Engineer: The target is toxin ParE1/3/4 from Rhizobiaceae: MTDRPVRFTPEANADLTELFDYLAPRAGSTIALKYVRDIHGYCLGFALFPERGFAREDLRPGLRVVGFRRRASIVFQVKDEQVTIIRIFHHGRDVRISEESPTPPRRPPRRRGSSGA

The starting nanobody, numbered sequentially along its chain, is: EVQLVESGGGVVQPGRSLRLSCAASGFTFSDDNMHWVRQAPGKGLEWIGNIFSSGYTNYNPSLKSLVTISRDDSTNTLYLQMNSLRAEDTAIYYCARMEVPPDIFQGEYRVKLSWGKGTLVTVSS

Analyst: All structures and effects of sequence changes here are inferred from computed predictions, not measured.

Engineer: Does the binder with Phe52→Ala + Tyr109→Trp retain, exceed or fall short of the starting design's binding?

Analyst: It is predicted to fall short. In CDR2, Phe52 lies against the target's Asp38, Tyr42 and Phe68, whereas alanine only grazes Asp38. In CDR3, Trp109 keeps the contacts with target Val6 and Leu44 but loses those with Phe8 and His40. Either loss could be responsible.

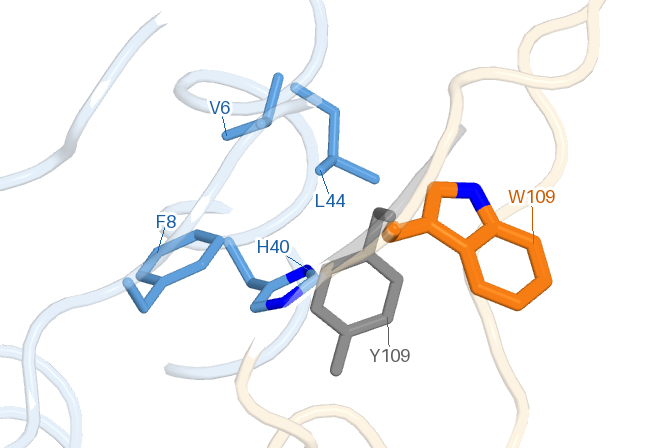
Tyr109→Trp, with the old side chain gray, the new one orange, and target Val6, Phe8, His40 and Leu44 blue. These views use one predicted model apiece and draw its polar contacts as dashes; the text goes by what most predictions agree on, which may be fewer bonds.

Engineer: Does binding rise after Phe52→Tyr + Ser53→Tyr?

Analyst: No, predicted binding falls. Tyr52 keeps the old ring's partners, reaches target Arg69 and hydrogen-bonds to the backbone of Asp38. Tyr53 replaces a hydrogen bond to target Lys34 with packing, and binder Trp115 leaves target Phe49. The extra bulk may fit poorly, but neither edit can be singled out.

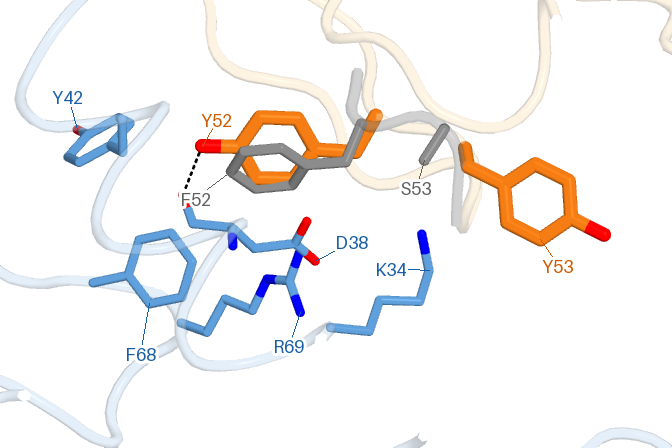
Phe52→Tyr + Ser53→Tyr beside target Lys34, Asp38, Tyr42, Phe68 and Arg69.

Engineer: With Phe52→Lys + Tyr56→Gln, would you call the result a stronger or weaker binder?

Analyst: Far weaker, by prediction. The edits remove two CDR2 rings that cover target Asp38, Tyr42, Phe68 and Arg69. Flexible polar chains are plausibly poor substitutes, but the binder cannot be placed reliably, so its new contacts are unknown.

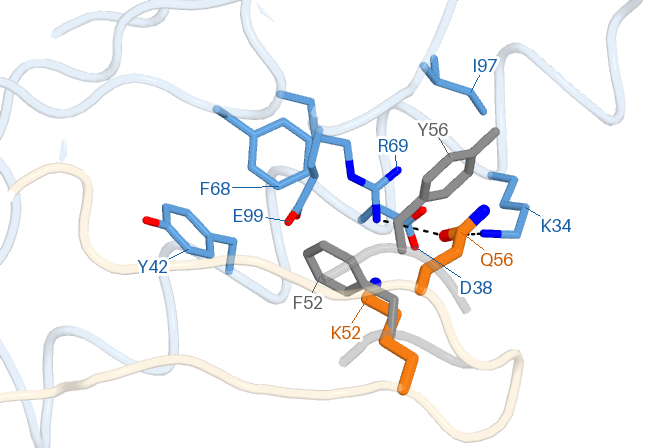
Phe52→Lys + Tyr56→Gln, with target residues including Asp38, Tyr42, Phe68 and Arg69.

Engineer: Could Glu108→Tyr give the binder a tighter hold on the target?

Analyst: Yes, a tighter predicted hold, and this variant becomes the incumbent, the design that edits now build on. Both side chains rest against target Pro5 and Arg7, so the contacts alone don't explain the gain. A flat ring may cover the proline and the arginine's long side chain better than glutamate does.

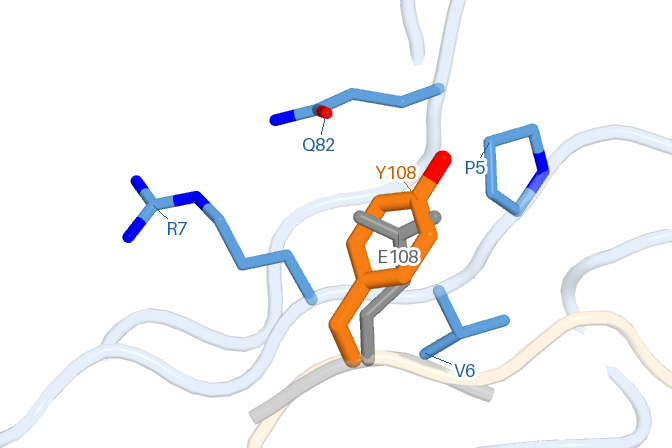
Glu108→Tyr near target Pro5, Val6, Arg7 and Gln82.

Engineer: Does Asn58→Ala + Met98→Gln retain, exceed or fall short of the incumbent's binding?

Analyst: It exceeds it in the prediction, and both edits carry forward. Ala58 touches target Tyr42 as asparagine did. In CDR3, Met98's packing against target Gly41 and Leu44 gives way to a hydrogen bond from Gln98 to the Gly41 backbone. Glycine leaves a helix backbone accessible, which may suit an amide, though the credit belongs to the pair.

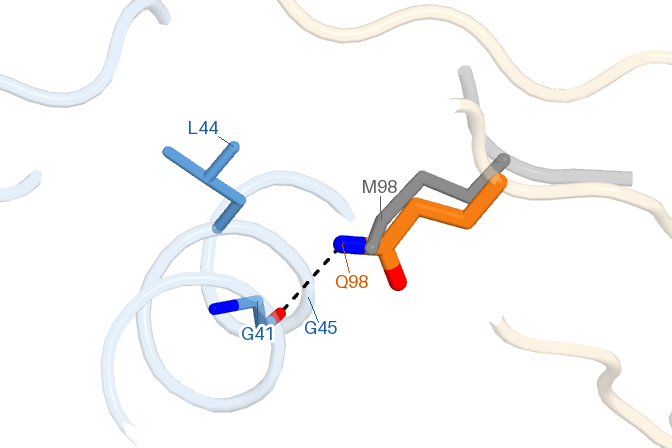
Met98→Gln beside target Gly41, Leu44 and Gly45.

Engineer: Does binding rise after Phe105→Tyr + Tyr108→Leu?

Analyst: No, it is computed to fall. Phe105 sits against target Leu16 and Thr17, with its backbone bonded to Asn13, while Tyr105 makes only glancing contacts. Leu108 still reaches target Pro5, along with Arg7, but binder Gly107 and Tyr109 lose their hydrogen bonds to target Phe8 and His40. The pair seems to unseat part of CDR3.

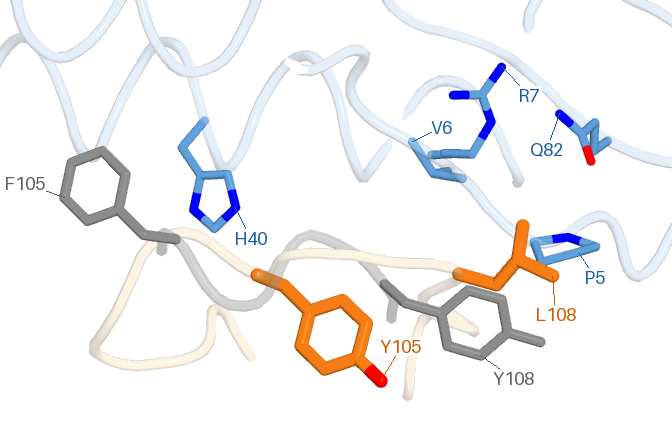
Phe105→Tyr + Tyr108→Leu, with the old binder overlaid on the new pose, near target Pro5, Arg7 and His40.

Engineer: Would Val111→Pro make a stronger or weaker binder?

Analyst: Neither; predicted binding is comparable, and the incumbent stays. Proline preserves valine's contacts with target Leu44 and Ala47 and adds Val6. Either compact nonpolar side chain appears to suit this patch.

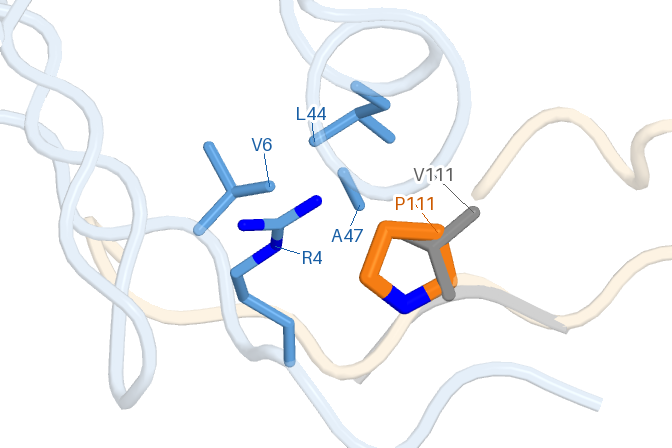
Val111→Pro among target Arg4, Val6, Leu44 and Ala47.

Engineer: Could His35→Ile + Tyr56→His tighten the hold?

Analyst: Yes, the modelled hold is tighter, and both edits join the incumbent. Tyr56 leans on target Phe68 and Arg69 and bonds to the latter's backbone. His56 gives up Phe68 but packs against and hydrogen-bonds to Arg69. Binder position 35, in CDR1, has no consistent target contact either way. Framework Leu45 and Trp47 gain target Phe49 and Tyr42 while some CDR3 packing is lost, so the benefit may come from a shift in seating.

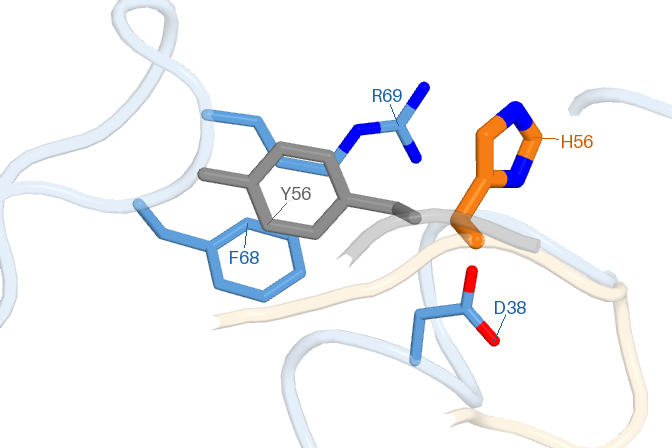
Tyr56→His beside target Asp38, Phe68 and Arg69.

Engineer: How does Ile104→Asn + Tyr109→Met compare with the incumbent?

Analyst: Its predicted binding falls far short. Ile104 nestles against target Arg37 and His40, whereas asparagine finds no lasting partner. Met109 keeps the backbone pairing with target Val6 and touches His40, but loses Phe8, Leu44 and the His40 hydrogen bond. Binder Gly107 also unpairs from target Phe8. CDR3 probably suffers from losing packing at two sites together.

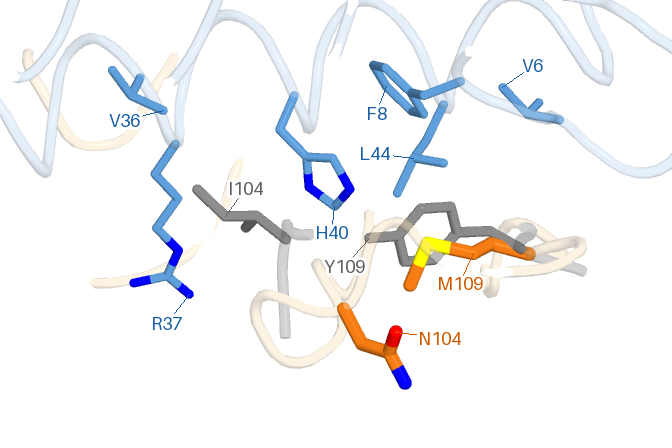
Ile104→Asn + Tyr109→Met with target Val6, Phe8, Arg37, His40 and Leu44.

Engineer: Does binding rise after Tyr109→Phe + Val111→Asn?

Analyst: No, it stays flat in the prediction, so neither edit is kept. Phe109 still lies against target Phe8, His40 and Leu44 without the hydrogen bond to His40, suggesting that the ring matters more than the hydroxyl. Asn111 loses target Ala47 but bonds to the Leu44 backbone. That bond and new ones from CDR2 could be masking a cost.

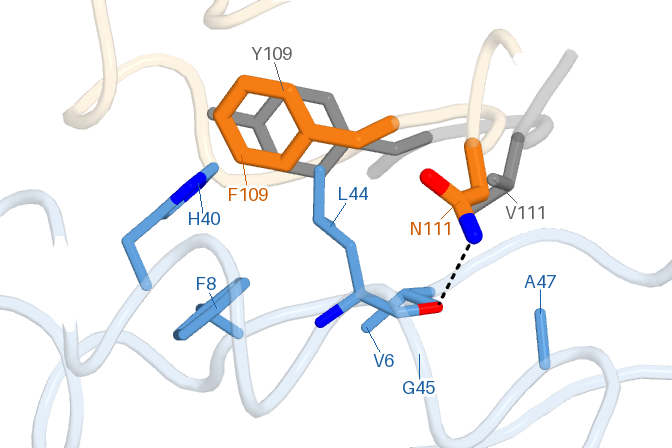
Tyr109→Phe + Val111→Asn near target Phe8, His40, Leu44 and Ala47.

Engineer: Would you call the Ser54→Asn + His56→Arg variant stronger or weaker?

Analyst: Much weaker, as modelled. Asn54 keeps a hydrogen bond to target Asp38 but loses serine's contact with Lys34. Arg56 gives up the hydrogen bond to target Arg69 and sets its own positive charge beside it. Repulsion is a likely cause, although this round doesn't isolate it.

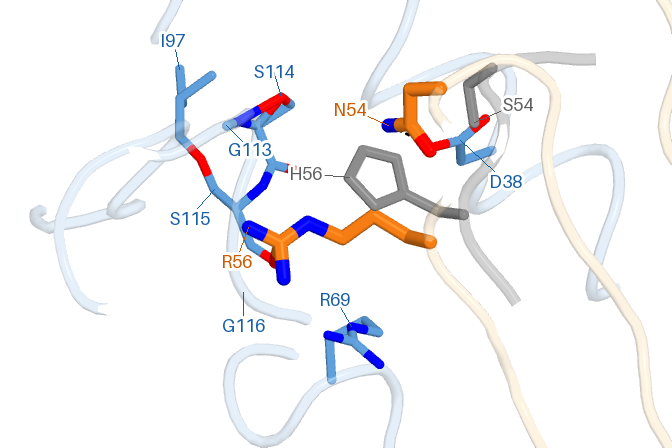
Ser54→Asn + His56→Arg, with target residues including Asp38 and Arg69.

Engineer: Could Tyr108→Phe give a tighter hold?

Analyst: No, the expected hold stays similar, and Tyr108 remains. Phenylalanine covers target Pro5 as tyrosine does and also touches Arg7. The hydroxyl seems dispensable, which fits the idea that the ring provides the advantage over glutamate.

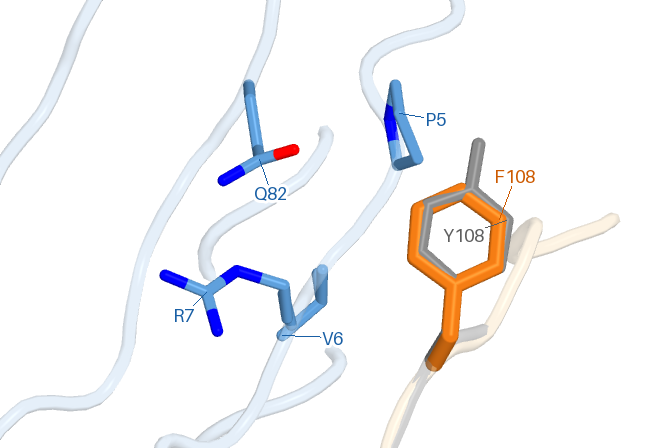
Tyr108→Phe beside target Pro5, Val6, Arg7 and Gln82.

Engineer: Does Phe105→Trp + Gly107→Ala retain, exceed or fall short of the incumbent's binding?

Analyst: It is predicted to retain it, and the incumbent stands. Trp105 keeps target Thr17 and reaches Leu16 and Val36, while binder Gln106 takes over the backbone bond to target Asn13. Ala107 preserves the backbone pairing with target Phe8. There appears to be room for both larger residues.

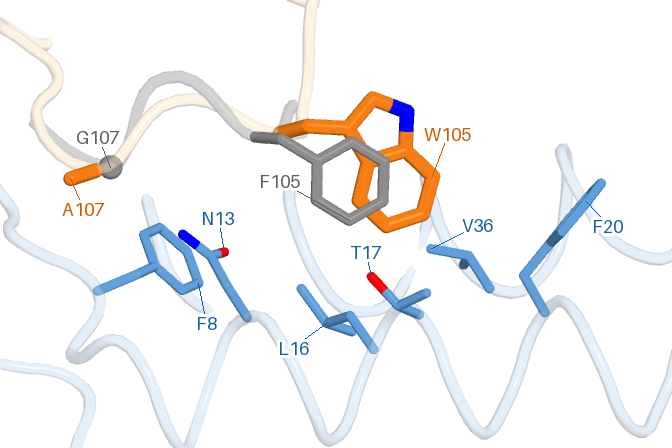
Phe105→Trp + Gly107→Ala among target Phe8, Asn13, Leu16, Thr17 and Val36.

Engineer: Does binding rise after Ser54→Tyr?

Analyst: No, computed binding falls. Tyrosine still touches target Lys34 but loses serine's hydrogen bond to Asp38. Binder Ser53 picks up a bond to that aspartate without rescuing the result. A small hydrogen-bond donor probably fits better this close to the helix.

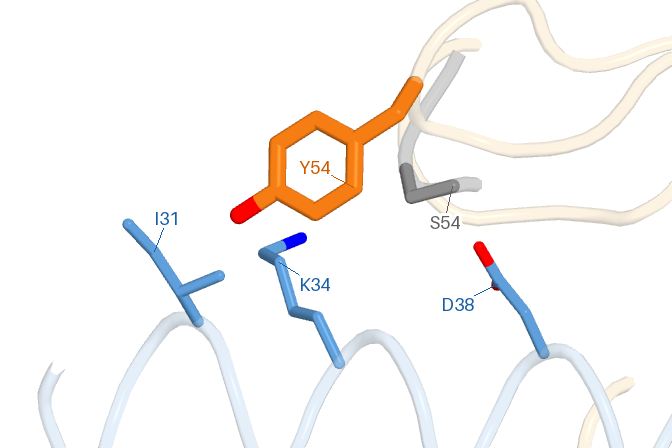
Ser54→Tyr near target Ile31, Lys34 and Asp38.

Engineer: Would Phe52→Lys alone make a stronger or weaker binder?

Analyst: Far weaker, the prediction says. Lysine keeps only target Asp38, abandoning Tyr42 and Phe68, and binder Ser54 and His56 lose their hydrogen bonds to target Asp38 and Arg69. A nearby opposite charge apparently cannot replace aromatic packing, which may also position the rest of CDR2.

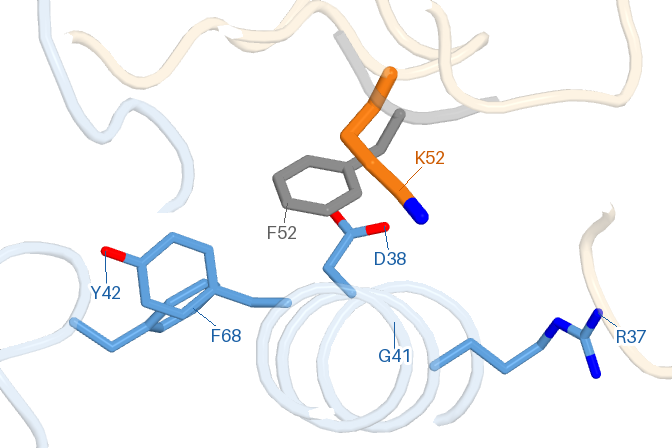
Phe52→Lys beside target Asp38, Gly41, Tyr42 and Phe68.

Engineer: Could Ile104→Val tighten the binder's hold?

Analyst: No, the predicted hold is similar, and Ile104 stays. Valine, one carbon shorter, loses target Arg37 but keeps both the packing and the backbone hydrogen bond with His40. The reach to Arg37 therefore looks optional.

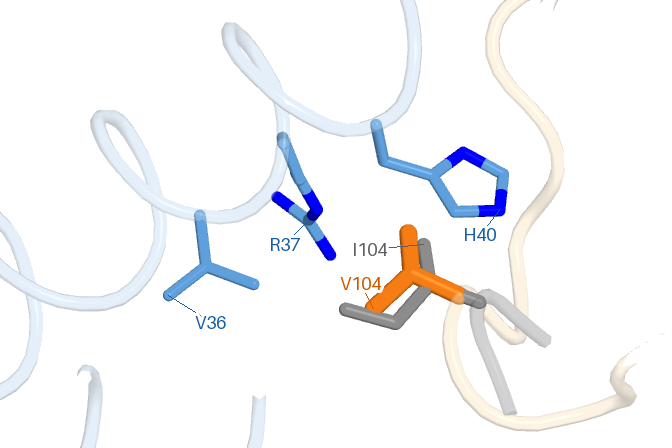
Ile104→Val with target Val36, Arg37 and His40.

Engineer: Does Ile104→Thr retain, exceed or fall short of the incumbent's binding?

Analyst: It falls far short in the prediction. Threonine keeps the backbone bond to target His40 but no longer packs against it or Arg37, and binder Tyr109 loses its own bond to His40. Threonine is nearly valine's shape, with a hydroxyl replacing a methyl, so the contrast suggests that this position needs a nonpolar surface.

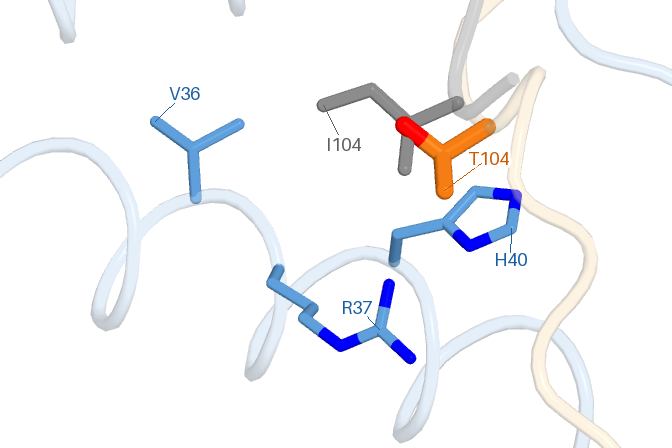
Ile104→Thr with target Val36, Arg37 and His40.

Engineer: Which design is best overall?

Analyst: The one carrying His35→Ile + Tyr56→His + Asn58→Ala + Met98→Gln + Glu108→Tyr. It is predicted to bind far better than the start, with a confidently modelled interface. Its sequence is: EVQLVESGGGVVQPGRSLRLSCAASGFTFSDDNMIWVRQAPGKGLEWIGNIFSSGHTAYNPSLKSLVTISRDDSTNTLYLQMNSLRAEDTAIYYCARQEVPPDIFQGYYRVKLSWGKGTLVTVSS

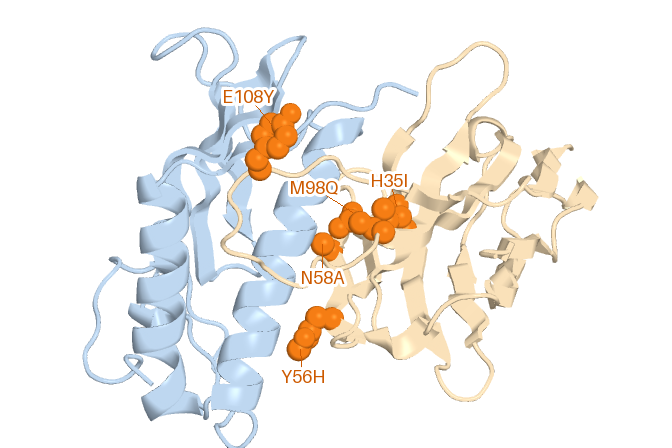
The final complex, with the target pale blue, the binder pale orange and side chains that differ from the start as orange spheres.

Engineer: What does this target want from a binder?

Analyst: In CDR2, the predictions favor phenylalanine at 52 against target Tyr42 and Phe68, a small donor at 54 for target Asp38, and histidine at 56 beside target Arg69. In CDR3, they favor isoleucine or valine at 104 against target His40, an aromatic ring at 108 over target Pro5, and tyrosine or probably phenylalanine at 109 against target Phe8, His40 and Leu44. The backbones of binder residues 107 and 109 pair with the target's strand, while framework Val37, Leu45, Trp47 and Trp115 surround target Phe49. Binder Gln98 with Ala58, and His56 with Ile35, are supported only as pairs, and position 111 looks tolerant.

The predictions argue against lysine at binder position 52, tyrosine at 54 and polar side chains at 104. Less certainly, they also disfavor a positive charge at 56 facing target Arg69.